# Fitting a helical minibinder to an HD domain-containing protein

Our starting design was a 76-residue minibinder that laid its third helix along a largely helical face of the target, with its first helix supporting one edge. That target was an HD domain-containing protein from unclassified Caudoviricetes, possibly a single domain of it.

Target sequence: MQEQLTIAVPLAIEYHGEQKYGDSDLPYIYHLNCVDQLIISAYAPKDRGHGEPYSKEPGDEIDNLRAIAFLHDILEDTTCTVFDLIDAGLSDDVINAVIAITKKGDSYEDYLRIVMSNPLALKVKTADTATNLAHSIFDKNEHRIEKYSRQLDILKGFEQL

Starting binder sequence: MSKELQEALEEMGALAKKIANDDDEEISDEDMAELHQLKDEALKATVNNGPDYVIAEMLFDVFISMIKTIKEFKKQ

Structure prediction before any mutation:
Amino acid sequence: MQEQLTIAVPLAIEYHGEQKYGDSDLPYIYHLNCVDQLIISAYAPKDRGHGEPYSKEPGDEIDNLRAIAFLHDILEDTTCTVFDLIDAGLSDDVINAVIAITKKGDSYEDYLRIVMSNPLALKVKTADTATNLAHSIFDKNEHRIEKYSRQLDILKGFEQL
Amino acid sequence: MSKELQEALEEMGALAKKIANDDDEEISDEDMAELHQLKDEALKATVNNGPDYVIAEMLFDVFISMIKTIKEFKKQ
């Protein structure tokens, strides 16, 4: 199995193209990189030496989480399809998590149930929500701060159960 | 999120934005120390290991990530 992150990053760059993050001039890959860095901080093995790779072998949890972080909006925002992900060599674990994050439920509650059913999706969605909360604080957008703070509390509560 | 925590995080965010937009390619030791001081103040506004404590730790890491990523994009 090839390292999932190595497959994911080029796909994210290709498909997101010149997409910008929100109302900013920052490229969308900026947002994806922020989510990835939070994944590393939260879930990378603590016993690694300085400068060593975060992943110890292809398809381990951190490799999958990082790949999902880069791909989490690719089905929603781009022309990329599930078949493109399969053809690129991504594993079922990565692809299923991206689908779970992308699933448009009938309600936010239904969407959360889908995300909660996939532990990898839950971890990445939590990181994505925390990243959005941080930007809302940057912008002093009180409505978005309240929204994402509430969503983050819900997601963290599920991780603890 | 308590109002005290939100105010602390807004102060941290304002500093992070200032650092991200300065001319330095890296976060200086002085700036990092100030960010850590604000992190400690934010954590004191929370119940140890409660939901807000976890949020504060996560957001500090996000702010650091945001600074580093913005500086990296400026190099290019």

In the middle, binder Leu59, Val62, Phe63 and Met66 covered a mostly nonpolar stretch from target Ala130 to Phe138. Farther along, binder Thr69, Ile70 and Phe73 gathered around target Tyr30. Keep in mind that every structure and binding outcome here was predicted, not measured.

## p.Gly13Val

Our first candidate was expected to reduce affinity. In helix 1, binder Gly13 had only grazed target Phe138, whereas valine reached both Ile137 and Phe138. But binder Leu9 lost target Ile137, and binder Gln6 lost its hydrogen bond to target Glu142. The added bulk may have displaced its neighbours.

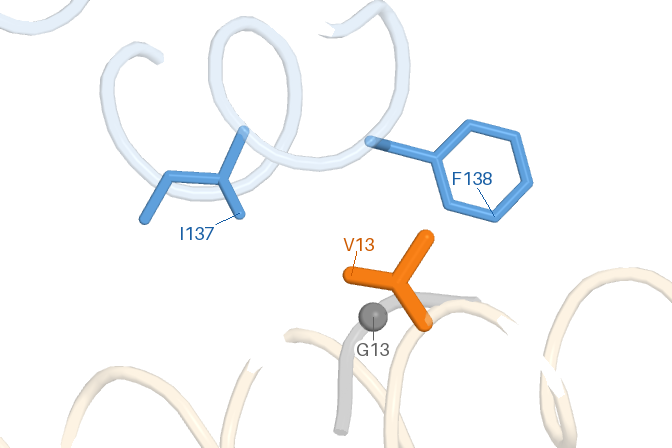
Here is p.Gly13Val beside target Ile137 and Phe138, with the old side chain gray, the new one orange and target residues blue. Here and below, any dashes link polar atoms that lie close in one sampled model; the text follows the consensus of the predictions, so the two can differ.

## p.Gln6His + p.Lys17Trp

Predicted binding was weaker with this helix 1 pair. Histidine stayed against target Ile145 but lacked glutamine's hydrogen bond to Glu142, while tryptophan, like lysine, touched target Phe138. Either replacement could have been responsible.

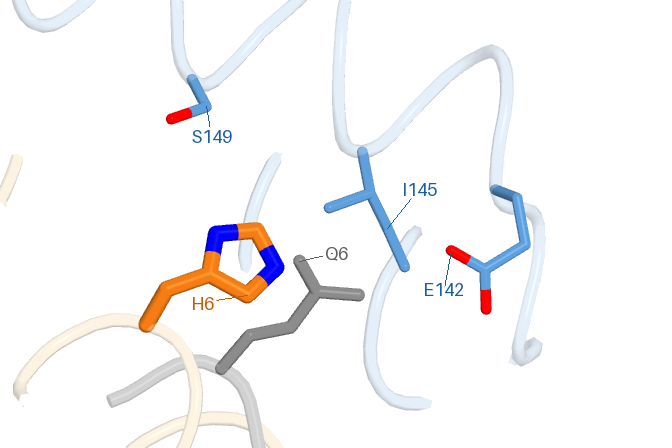
We see p.Gln6His near target Glu142, Ile145 and Ser149.

## p.Glu10Asn + p.Val54Ile

The modelled interaction stayed about the same, so the starting design stood. Asparagine removed a negative charge near target Glu142 but largely let go of Ile137. In helix 3, isoleucine lost valine's contact with target Lys156. Gains and losses may have cancelled.

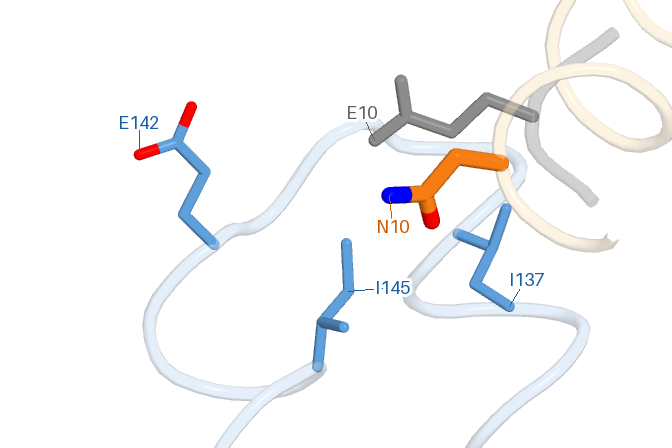
This is p.Glu10Asn with target Ile137, Glu142 and Ile145.

## p.Leu9Arg

This candidate was expected to be a much weaker binder. Binder Leu9 had rested against target Ile137, and with arginine the binder could not be placed reliably. A charged group probably suited that greasy surface poorly.

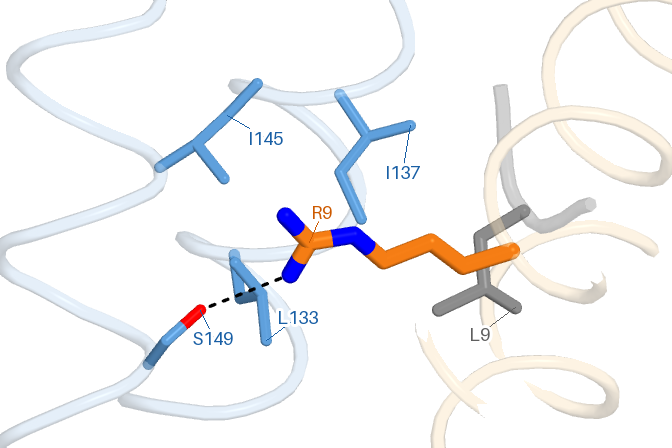
Target Leu133, Ile137, Ile145 and Ser149 accompany p.Leu9Arg.

## p.Leu59Tyr + p.Asp61Asn

Together, these helix 3 replacements were expected to hurt greatly. Leucine had nestled among target Ala130, Leu133 and Ala134, while aspartate hydrogen-bonded to target Ser41. No dependable complex emerged. Tyrosine may have been too large, though we cannot separate the two changes.

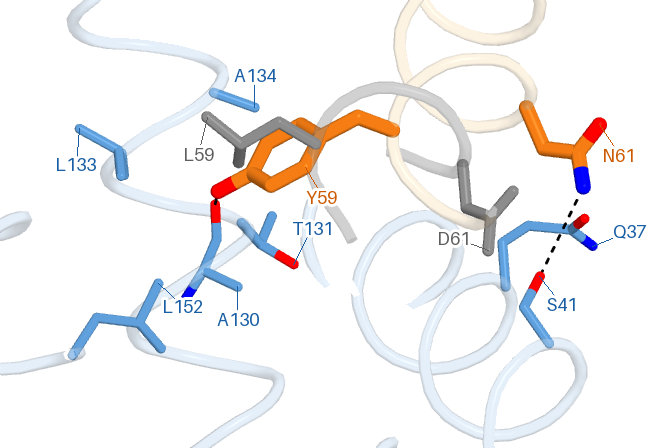
Here are p.Leu59Tyr + p.Asp61Asn, with target residues including Ser41, Ala130, Leu133 and Ala134.

## p.Ser65Asn

The modelled interaction got far weaker. Both side chains met target Gln37, but elsewhere binder Leu59 lost target Ala134 and binder Phe63 lost target Phe138. Perhaps the larger amide shifted helix 3, at a cost that a new salt bridge from binder Asp52 to target Lys156 could not repay.

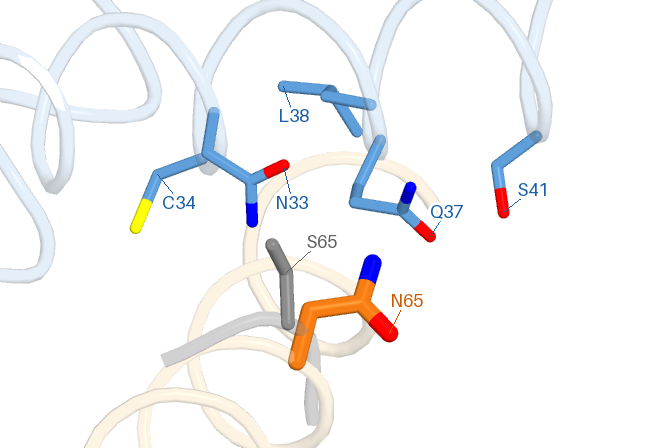
We see p.Ser65Asn among target Asn33, Cys34, Gln37, Leu38 and Ser41.

## p.Gly13Tyr

Predicted binding was much weaker. Glycine had sat just within reach of target Phe138, and tyrosine left the binding arrangement uncertain. Taken with valine, this suggested little room for a side chain here.

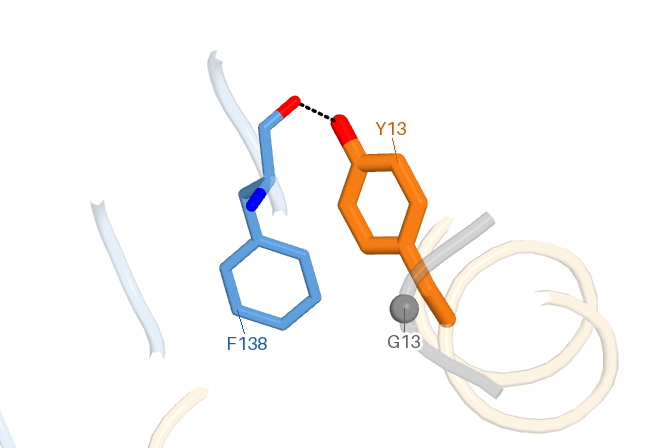
This view shows p.Gly13Tyr beside target Phe138.

## p.Glu10Ile

This replacement was expected to enhance affinity, and it gave us a new best design so far. Glutamate had touched target Ile137 while lying near the similarly charged Glu142. Isoleucine leaned on target Lys140 instead, and binder Pro51 gained target Phe158. Relief of repulsion plausibly contributed, but the asparagine candidate had also removed the charge, so nonpolar contact may have mattered too. Ile10 was carried forward.

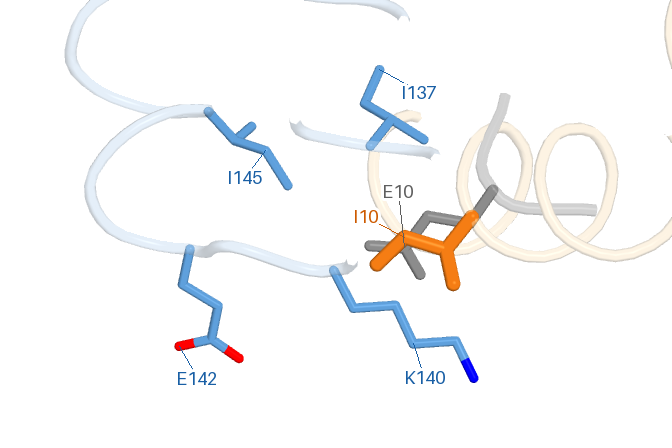
Here is p.Glu10Ile with target Ile137, Lys140, Glu142 and Ile145.

## p.Ile70Val

Against the Ile10 design, this candidate was expected to be a weaker binder. Binder Ile70 had lain against target Tyr30, which valine, one carbon smaller, scarcely reached. The extra length apparently helped cover the ring.

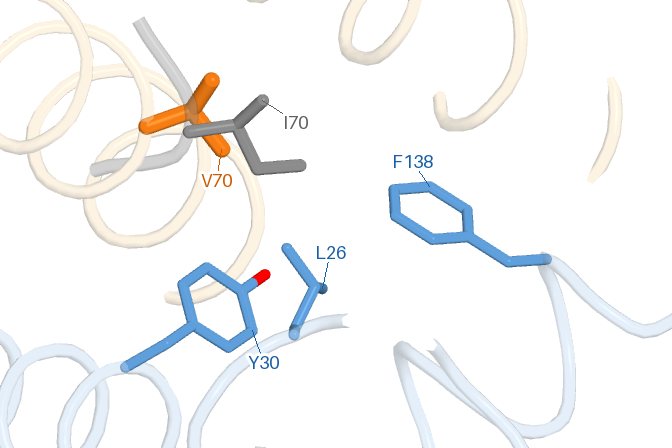
Target Leu26, Tyr30 and Phe138 appear with p.Ile70Val.

## p.Met58Leu + p.Ser65Ala

This pair was expected to reduce affinity sharply. Methionine had spanned target Ala130 and Lys156, whereas leucine met Ala130 and Leu38. Alanine settled against target Gln37, which serine had only brushed in the best design so far. Binder Asp52 also came near target Asp153, a possible repulsion, but the contacts did not clearly explain so large a loss.

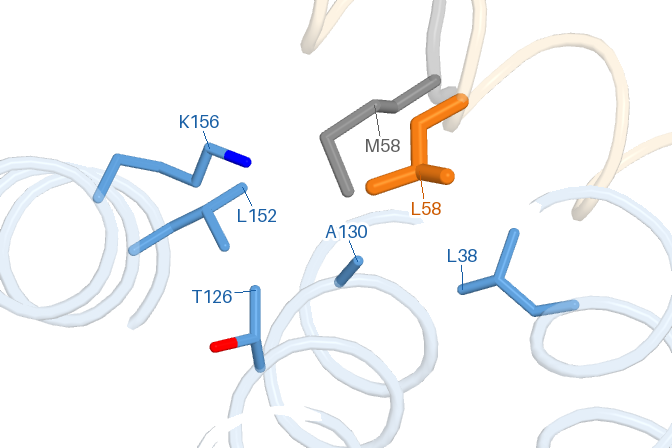
We see p.Met58Leu with target Leu38, Thr126, Ala130, Leu152 and Lys156.

## p.Lys17Met

Here the modelled interaction got much weaker. Methionine touched target Phe138 just as lysine had, and only the distant contact between binder Pro51 and target Phe158 disappeared. Lysine's charged tip may have mattered, though these contacts did not show why.

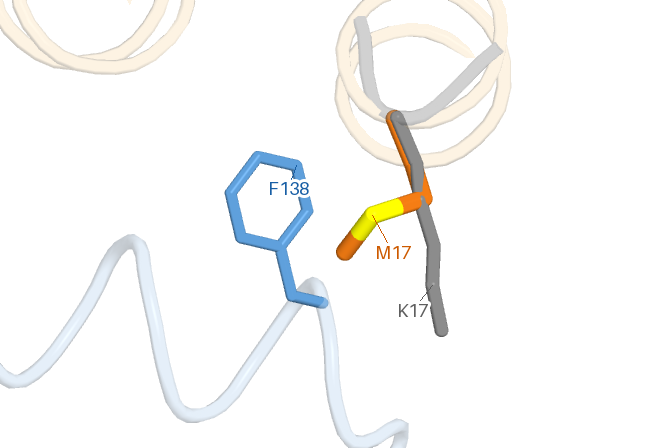
This is p.Lys17Met next to target Phe138.

## p.Phe63Asn

This replacement was expected to hurt badly. The binder's ring had covered target Ala134 and Ile137, and with asparagine no trustworthy placement was found. A small polar amide was probably a poor substitute at the hydrophobic centre.

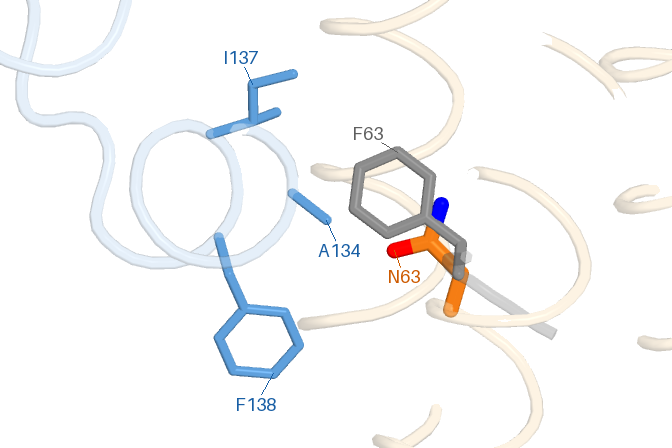
Target Ala134, Ile137 and Phe138 are drawn with p.Phe63Asn.

## p.Ile10His + p.Phe73Tyr

Predicted binding was far weaker for this candidate. Histidine gave up isoleucine's contact with target Lys140 and merely skimmed Ile137, Glu142 and Ile145. Near the end of helix 3, phenylalanine had met target Pro27, Ile29 and Tyr30, while tyrosine lay against Leu26 and Pro27. This pair alone could not tell us which change was costly.

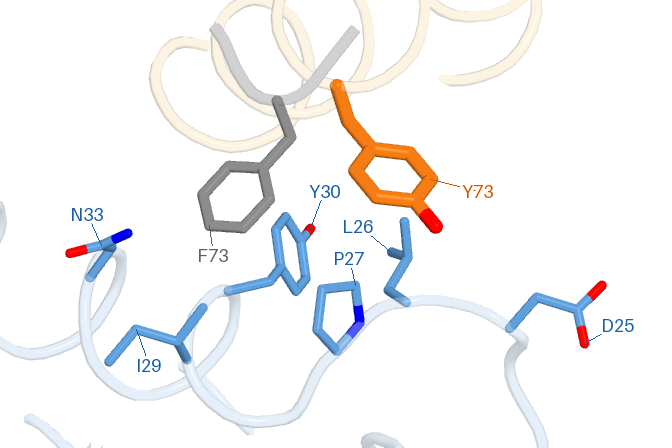
Here is p.Phe73Tyr, with target residues including Leu26, Pro27, Ile29 and Tyr30.

## p.Met66Gly + p.Phe73Tyr

This combination was expected to make a far weaker binder. Methionine had reached target Ala134, His135 and Phe138, and the new complex was too uncertain to read contacts at either position. Glycine would both remove that packing and tend to loosen the helix, a plausible cause that was not tested alone.

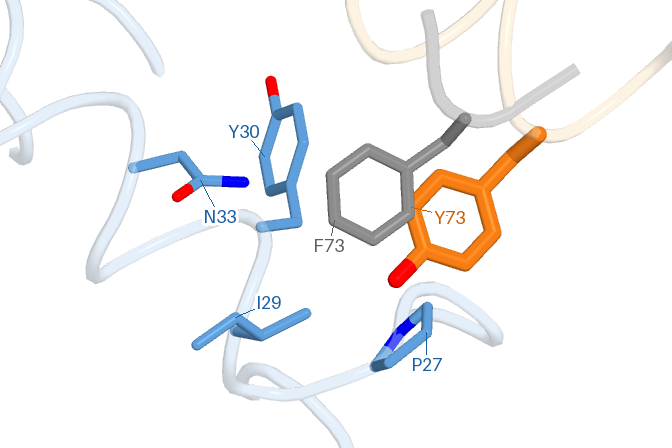
We see p.Phe73Tyr beside target Pro27, Ile29, Tyr30 and Asn33.

## p.Ile55Ala + p.Phe63Trp

These replacements were expected to reduce affinity greatly. Isoleucine had contacted target Leu152, and phenylalanine target Ala134 and Ile137. With no reliable structure to inspect, we can only suspect that alanine left a gap, tryptophan crowded the centre, or both.

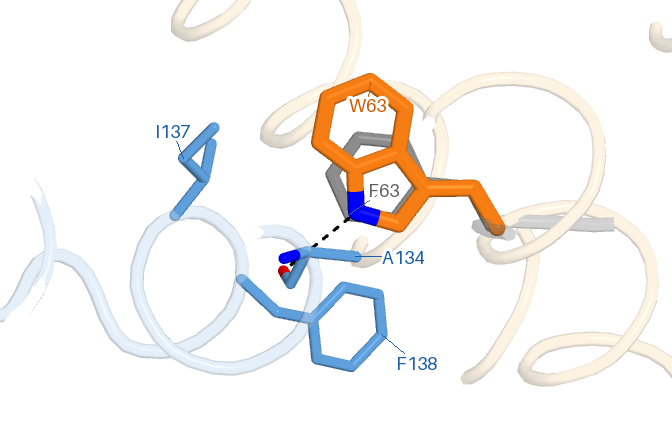
This view shows p.Phe63Trp with target Ala134, Ile137 and Phe138.

## p.Thr69Gln + p.Phe73Tyr

Predicted binding was far stronger, and both replacements were kept. Threonine had touched target Tyr30 and Cys34; the longer glutamine retained Tyr30 and hydrogen-bonded to Asn33. Tyrosine traded target Ile29 and Tyr30 for Leu26, kept Pro27, and hydrogen-bonded to the backbone of Asp25. Elsewhere, new hydrogen bonds joined binder Lys17 to target Phe138's backbone, and binder Met1's backbone to target Asp153.

Notice that Tyr73 had also appeared in two unfavourable pairs. Its earlier partners may have masked a benefit, or Gln69 may have supplied or enabled the gain.

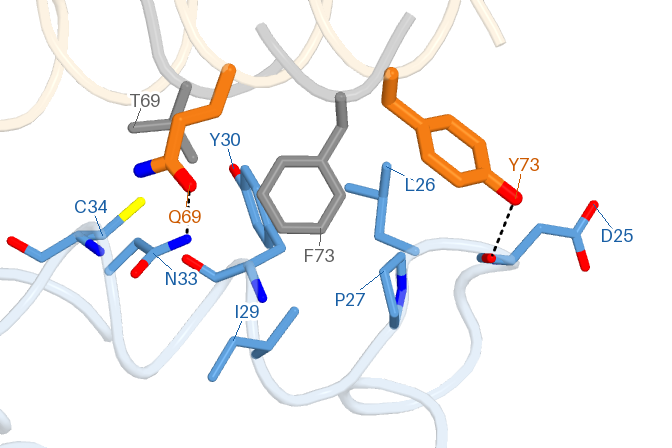
Here are p.Thr69Gln + p.Phe73Tyr, with target residues including Asp25, Pro27, Tyr30 and Asn33.

## p.Glu10Ile + p.Thr69Gln + p.Phe73Tyr

The best design overall carried these three replacements. Its interface was confidently modelled, and it was expected to be a far stronger binder than the start.

Final binder sequence: MSKELQEALIEMGALAKKIANDDDEEISDEDMAELHQLKDEALKATVNNGPDYVIAEMLFDVFISMIKQIKEYKKQ

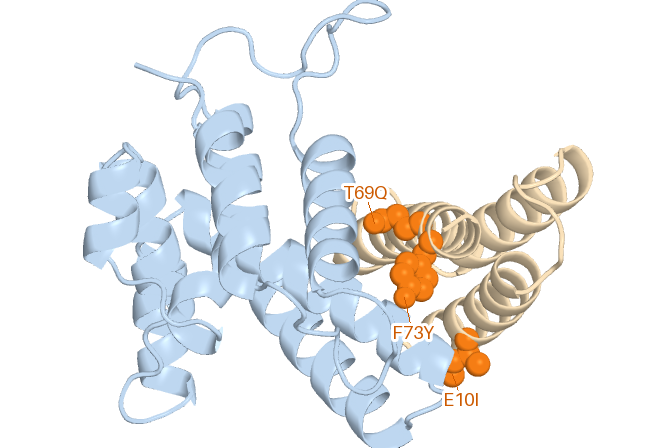
The whole final complex shows the target in pale blue and the binder in pale orange, with the replaced side chains as orange spheres.

So what did this target want? The predictions favoured a hydrophobic stripe on binder helix 3, with Leu59, Val62, Phe63 and Met66 around target Ala134, flanked by Ile55, Met58 and Ile70. At its margins they favoured hydrogen-bonding side chains: binder Asp61 facing target Ser41, and Gln69 and Tyr73 together reaching target Asn33 and the Asp25 backbone. On binder helix 1, they preferred leucine at 9, isoleucine at 10 and lysine at 17.

They disfavoured bulk at binder position 13, arginine at 9, asparagine at 63 or 65, and a shorter side chain at 70. Candidates that reshaped the hydrophobic stripe all had weaker predicted binding, although most carried paired changes. The modelled gains came from preserving that centre and adjusting its edges.